# A helical minibinder against a HepT family toxin

## The covered surface

The binder covered a largely helical face of the type VII toxin-antitoxin system HepT family RNase toxin from Oscillatoriales. On this face, a hydrophobic strip ran between charged side chains, with a polar loop to one side.

Target sequence: MDSGLVEMRLQLLNKYLKTLQDFQSVSLNEFLDSFDNQLIVERLLYLILDISLGINRHILLTDYQGFPETNELCFLELGKNGIIASDLAYNLADWIRIRDILEYQHENIDLKVVYACISRALEEYPLYMRQVNNYLNSLEVNNG

Starting minibinder, 63 residues: MLREVLDRFVRFLVREIVGIPSPDSPDSARIARRVVRQLLENPPWLEAVGRRYARFLERLARR

A model of the two together, with the target as the first chain:
Amino acid sequence: MDSGLVEMRLQLLNKYLKTLQDFQSVSLNEFLDSFDNQLIVERLLYLILDISLGINRHILLTDYQGFPETNELCFLELGKNGIIASDLAYNLADWIRIRDILEYQHENIDLKVVYACISRALEEYPLYMRQVNNYLNSLEVNNG
Amino acid sequence: MLREVLDRFVRFLVREIVGIPSPDSPDSARIARRVVRQLLENPPWLEAVGRRYARFLERLARR
């Protein structure tokens, strides 16, 4: 396991969450009236998820010699192996649906759903980061 | 107007997303240009964003 790569990605994820946090003070009406804010929040949410998927792949490929066929299965496999809590794994797997909308269905984006995702991301991804950090620390003790 | 929005969006991406600590480094400029190129050379995304922007302006005009 190259813990440094995961730690670097966790630092970047934290940076994006702090940037996303700046949008909590933006009301729904202000969000709907700012095309700039819409593009920025959508891209931040996409990148937050994308970084976490990269972390999932690195852990599973390195420590479990398996790579699930889908990104949903990667989150669920982390839950199955106790790396993150099972309910958190299910919640995060649901983000793949949102990613597909953000990536492939730009004209059909529901801006109210995007806006609601700000609070959801700021609640769920800090929990993910903490649990992944705990996993990395457990590896250091066990392998060291 | 859309160009200006996209320019501000790309500048945001370079500053916040690529993770470059200093915007003045030579590698920063090269990476930023690559990120910009990847976005601007994605015709389905650009077309969708353009249609969304037109609808956004129409909605504001009706208010």

Target Phe35, Leu39, Ile40 and Leu44 formed the strip. Around it lay basic Lys15 and Arg43 and acidic Asp33, Asp36 and Glu42, while the loop presented His106 and Glu107. Initially, binder helix 1 lay along the strip, and helix 3 reached from the loop across Phe35 to Asp33.

Every structure and binding outcome described here was predicted by computation, and none was measured. Each variant was made from, and compared with, the best design up to that point, called the reference. Edits always refer to binder positions.

## The hydrophobic strip and its charged borders

The variant p.Phe12Trp/p.Arg34Asp was predicted to boost binding and became the reference. In helix 1, Phe12 had rested against target Thr19, Ile40 and Leu44; the larger tryptophan met Phe35, Asp36 and Leu39 as the binder shifted. In helix 2, Arg34 had lacked a steady partner, whereas aspartate formed a salt bridge with target Arg43. Binder Phe9 also left target Leu39 for Phe35, and binder Arg8 lost its bridge to target Asp36. Both aromatic packing and charge pairing may have helped, but their effects were not separated.

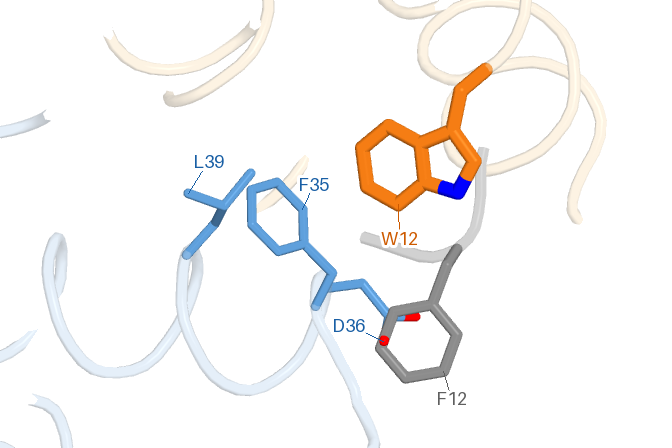
The p.Phe12Trp edit beside target Phe35, Asp36 and Leu39, with the old binder laid onto the new pose (old side chain gray, new orange, target residues blue). Only one of the repeated predictions is pictured each time, with dashes for its possible hydrogen bonds; a bond that most other predictions lack is treated as absent in the text.

In helix 3, p.Arg52Lys scored far below the reference. Arginine had lain against target Phe35, Glu107 and Ile109, hydrogen-bonded to target Gln38 and paired with Glu42. Lysine kept the salt bridge and the Phe35 contact and touched His106, but lost the other partners. Positive charge alone therefore seemed insufficient, probably because lysine lacks the flat guanidinium group that lets arginine pack and donate hydrogen bonds in several directions.

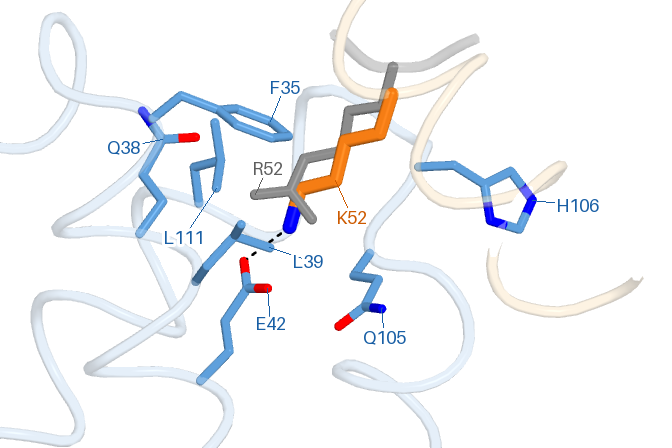
The p.Arg52Lys edit among target Phe35, Gln38, Glu42 and His106.

The calculation strongly disfavored p.Gln38Glu/p.Ala48Lys/p.Tyr53Leu. Binder Gln38, in helix 2, had leaned on target Arg43, while Ala48 and Tyr53, in helix 3, had met target Glu107 and Phe35, respectively. Although both new charges looked complementary to their neighbors, the binder could not be placed reliably, leaving no new contacts to explain the result.

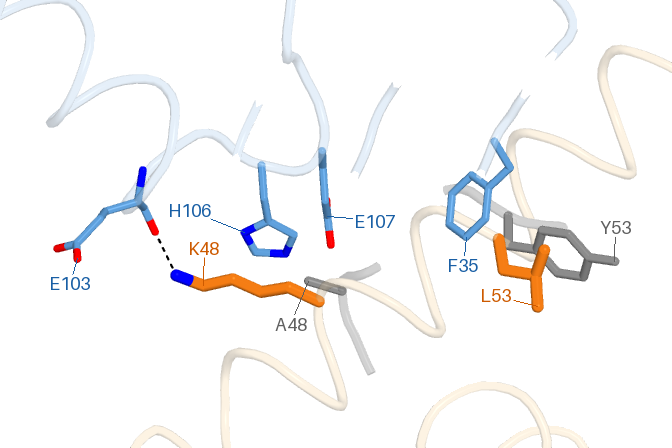
The p.Ala48Lys/p.Tyr53Leu edits with target Phe35, Glu103, His106 and Glu107.

With p.Asp34Asn/p.Arg52Pro, the design came out far behind in the prediction and had no dependable placement. Asparagine removed the charge that had paired with target Arg43. Proline could not reproduce the arginine's bonds to target Gln38 and Glu42, and may also have distorted helix 3.

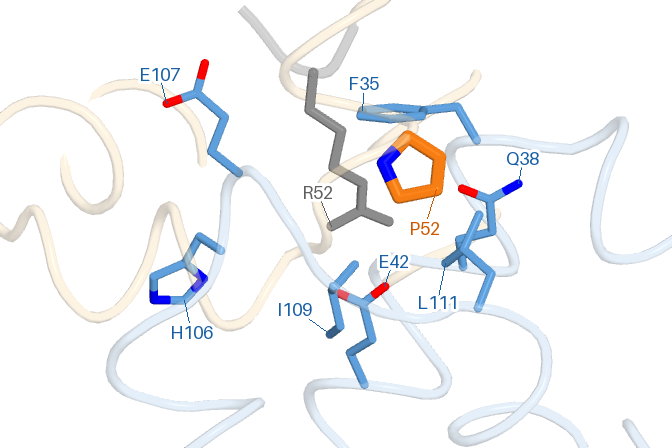
The p.Arg52Pro edit, laid onto the earlier pose, near target Phe35, Gln38, Glu42 and Glu107.

The single edit p.Arg52Thr was predicted to diminish binding sharply, and the binder's position became uncertain. Short, neutral and branched, threonine presumably could neither reach target Glu42 nor fill the space between Phe35 and the loop.

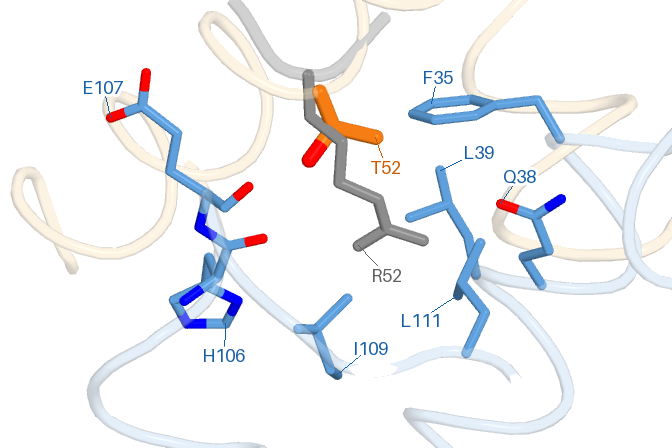
The p.Arg52Thr edit, superimposed on the earlier pose, with target Phe35, Gln38, Glu107 and Ile109.

The combination p.Arg30Trp/p.Ala32Trp/p.Arg52Ser scored far below the reference, without a trustworthy arrangement of the complex. In helix 2, Arg30 had sat near the like charge of target Lys15, and Ala32 had touched target Ile40. The tryptophans may have crowded this region, although the single edits at position 52 suggested that losing that arginine could suffice.

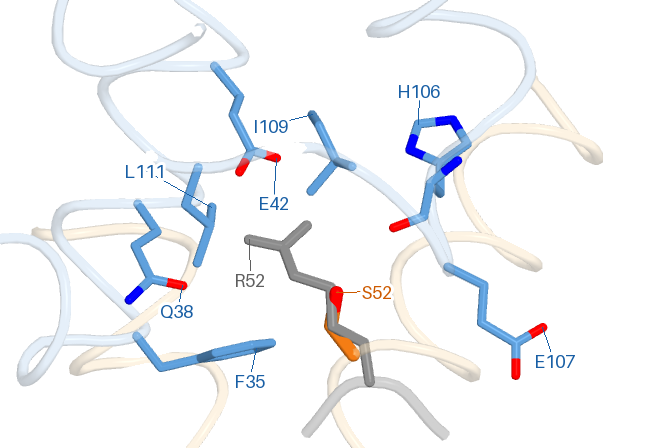
The p.Arg52Ser edit, laid onto the earlier pose, beside target Phe35, Gln38, Glu42 and Ile109.

In helix 1, p.Ile17Phe came out ahead in the prediction and was carried forward. Isoleucine had made no lasting contact, whereas phenylalanine reached target Asp36, Leu39 and Ile40, plausibly burying more of the strip. Binder Ile20 also gained contact with target Asp36, and binder Glu16 no longer lay near that like charge, though binder Ala32 lost target Ile40.

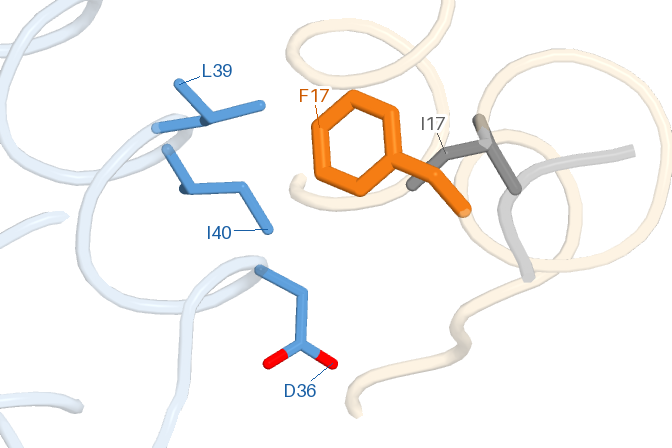
The p.Ile17Phe edit with target Asp36, Leu39 and Ile40.

The edit p.Arg52His was heavily disfavored by the calculation, which found no reliable binding geometry. Histidine is planar and can form hydrogen bonds, but it is shorter than arginine and mostly neutral, so it was probably a poor partner for target Glu42.

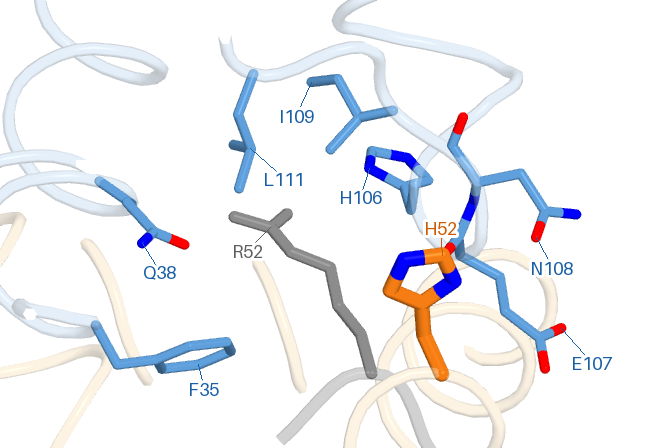
The p.Arg52His edit, overlaid on the earlier pose, near target Phe35, Gln38, His106 and Glu107.

## The rim and the His106 loop

The variant p.Asp27Gly/p.Arg30Glu/p.Phe56His scored above the reference and replaced it. In helix 2, Asp27 had paired with target Lys15, while glycine only grazed Thr19. Glu30 took over that salt bridge, turning a likely repulsion into an attraction. In helix 3, His56 retained the phenylalanine's contacts with target Asp33 and Phe35, lost Ser34 and added a hydrogen bond to the Asp33 backbone. The gain could have arisen at either end of the site.

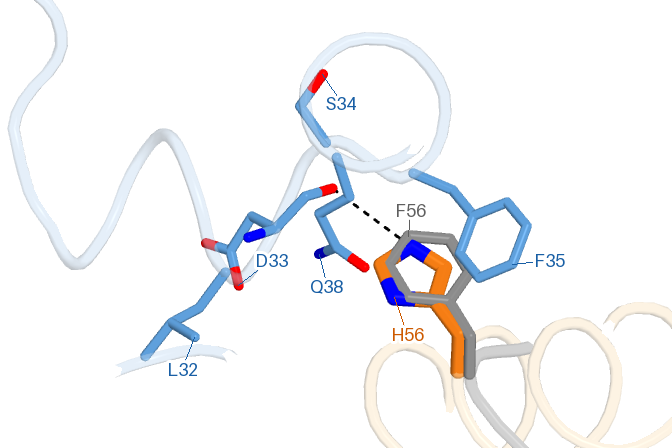
The p.Phe56His edit beside target Asp33, Ser34 and Phe35.

A large loss of binding was predicted for p.Trp45Leu, in helix 3. Tryptophan had rested against target His106 and hydrogen-bonded to it. Leucine, which has neither a ring nor a side-chain donor, instead met target Leu61 and Gln65 in a different pose. In this sequence context, the indole apparently helped to orient the binder.

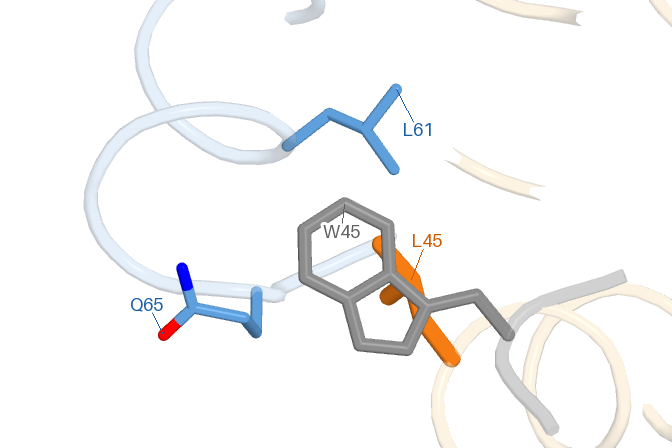
The p.Trp45Leu edit with target Leu61 and Gln65, the old binder laid onto the new pose.

The prediction put p.Leu13Ala/p.Ser25Glu/p.Tyr53Gln far behind and left its placement unresolved. Leu13 in helix 1 and Ser25 in a binder loop had only brushed target Leu39 and Asp22, respectively, while Tyr53 had lain against target Phe35. Lost aromatic packing, repulsion from Asp22 or a loosened binder core could each have contributed.

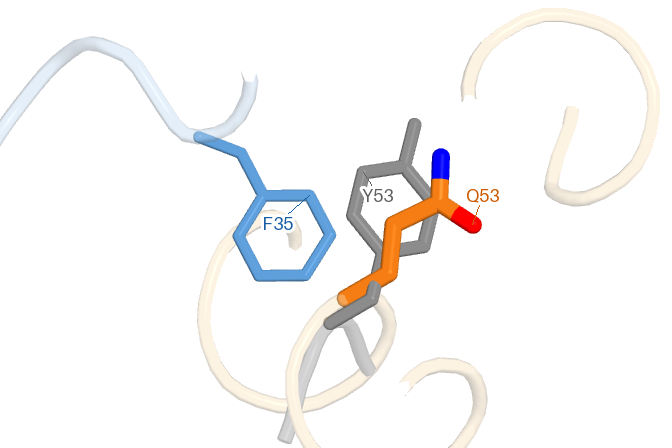
The p.Tyr53Gln edit beside target Phe35.

The helix 3 pair p.Arg51Glu/p.Tyr53Lys was strongly disfavored by the calculation. Arg51 had formed a salt bridge with target Glu107; glutamate, sharing that residue's charge, found no steady partner. Lys53 still touched target Phe35, but the pose shifted, separating binder Phe9 from target Phe35 and binder Trp12 from target Asp36 and Leu39. Changes in one helix thus appeared to disturb another's packing.

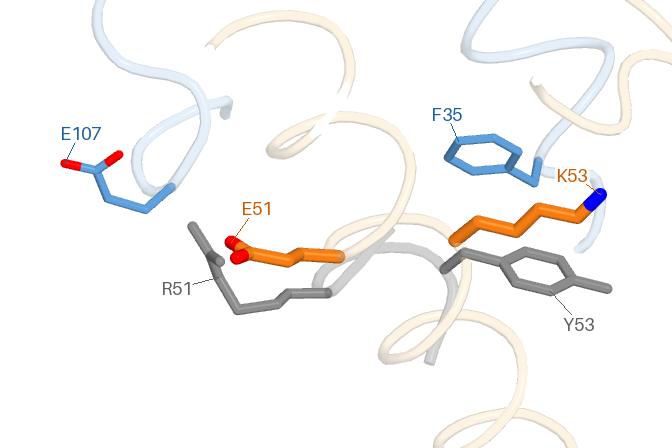
The p.Arg51Glu/p.Tyr53Lys edits with target Phe35 and Glu107.

On its own, p.Gln38Tyr scored far below the reference and yielded no credible placement. The helix 2 glutamine had lain against target Arg43, which also paired with binder Asp34. A bulky, rigid ring may not have fitted there.

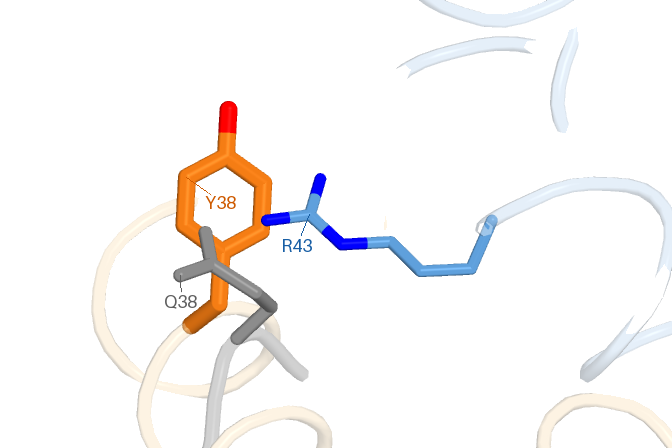
The p.Gln38Tyr edit, laid onto the earlier pose, beside target Arg43.

Late in helix 3, p.Arg55His/p.Arg59Asn was predicted to diminish binding greatly. Arg55 had held target Glu107 through both a salt bridge and a backbone hydrogen bond. Histidine kept neither, and binder Ala48 and Arg51 also lost their packing against Glu107. Position 59 had no steady partner before or after, making position 55 the likelier cause.

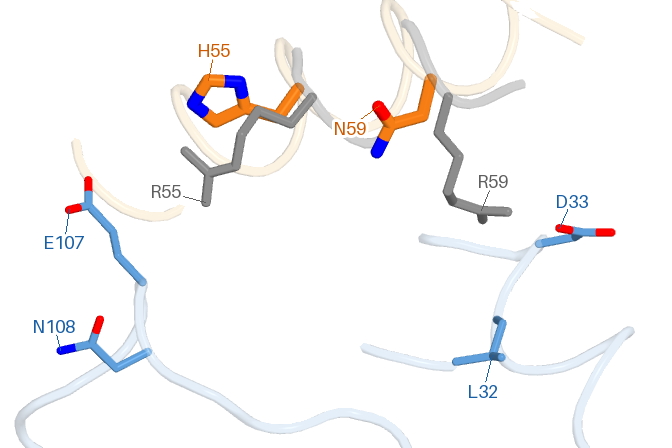
The p.Arg55His/p.Arg59Asn edits with target Leu32, Asp33, Glu107 and Asn108.

The variant p.Asp34Asn/p.Ala48Met came out far behind in the prediction, with no well-defined position on the target. Asparagine again removed the charge facing target Arg43, while methionine added bulk where alanine had fitted against target Glu107. Either edit could have been responsible.

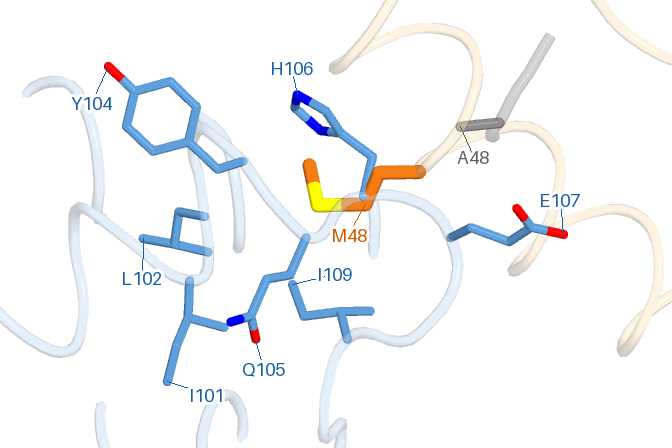
The p.Ala48Met edit, superimposed on the earlier pose, near target Tyr104, His106 and Glu107.

The combination p.Ser28Gln/p.Trp45Leu/p.Arg62Ala scored about level with the reference and was not carried forward. In helix 2, Ser28 had skimmed target Thr19, Asp22, Phe23 and Ile40; glutamine hydrogen-bonded to Asp22 and rested against Phe23. Leu45 met target Tyr104 instead of His106, and position 62, in helix 3, remained without a steady partner. Since p.Trp45Leu alone had fared much worse, the accompanying edits apparently compensated, perhaps through the new Gln28 contacts.

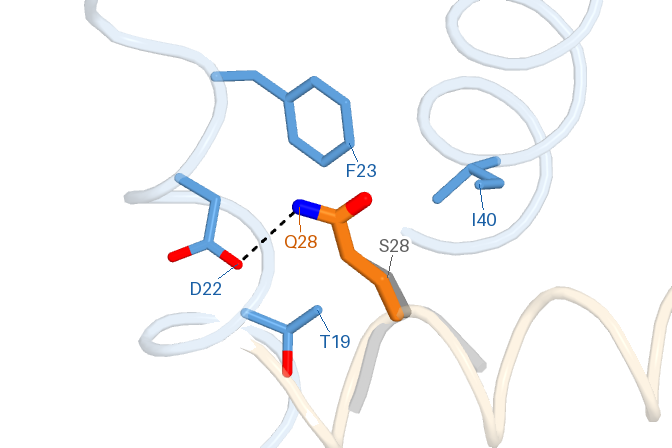
The p.Ser28Gln edit among target Thr19, Asp22, Phe23 and Ile40.

## The interface as a whole

The best design carried p.Phe12Trp/p.Ile17Phe/p.Asp27Gly/p.Arg30Glu/p.Arg34Asp/p.Phe56His. It scored far above the starting design, and its interface was predicted with confidence.

Final sequence: MLREVLDRFVRWLVREFVGIPSPDSPGSAEIARDVVRQLLENPPWLEAVGRRYARHLERLARR

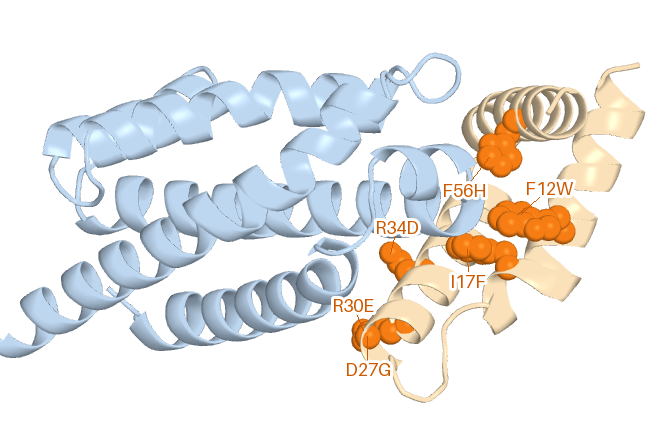
The final complex, with the target pale blue, the binder pale orange and side chains that differ from the start as orange spheres.

The predictions favored hydrophobic cover over the target's strip. Binder Phe9, Trp12, Val49 and Tyr53 surrounded target Phe35, while binder Phe17, Ile31 and Val35 extended the cover over target Leu39, Ile40 and Leu44. Favored designs also placed acidic side chains at binder positions 30 and 34, opposite target Lys15 and Arg43, and a hydrogen-bonding ring at position 56. Of the retained edits, only p.Ile17Phe was tested alone.

Along the target loop, the clearest preference was for arginine at binder position 52, where even lysine fell far short. The predictions also favored tryptophan at 45, although its loss could be offset. On the weaker evidence of combined edits, they favored arginines at 51 and 55 facing target Glu107, and a small residue at 48. They argued against replacing binder Arg52 or putting tyrosine at 38 and, less conclusively, against neutralizing Asp34 or removing the aromatic ring at 53.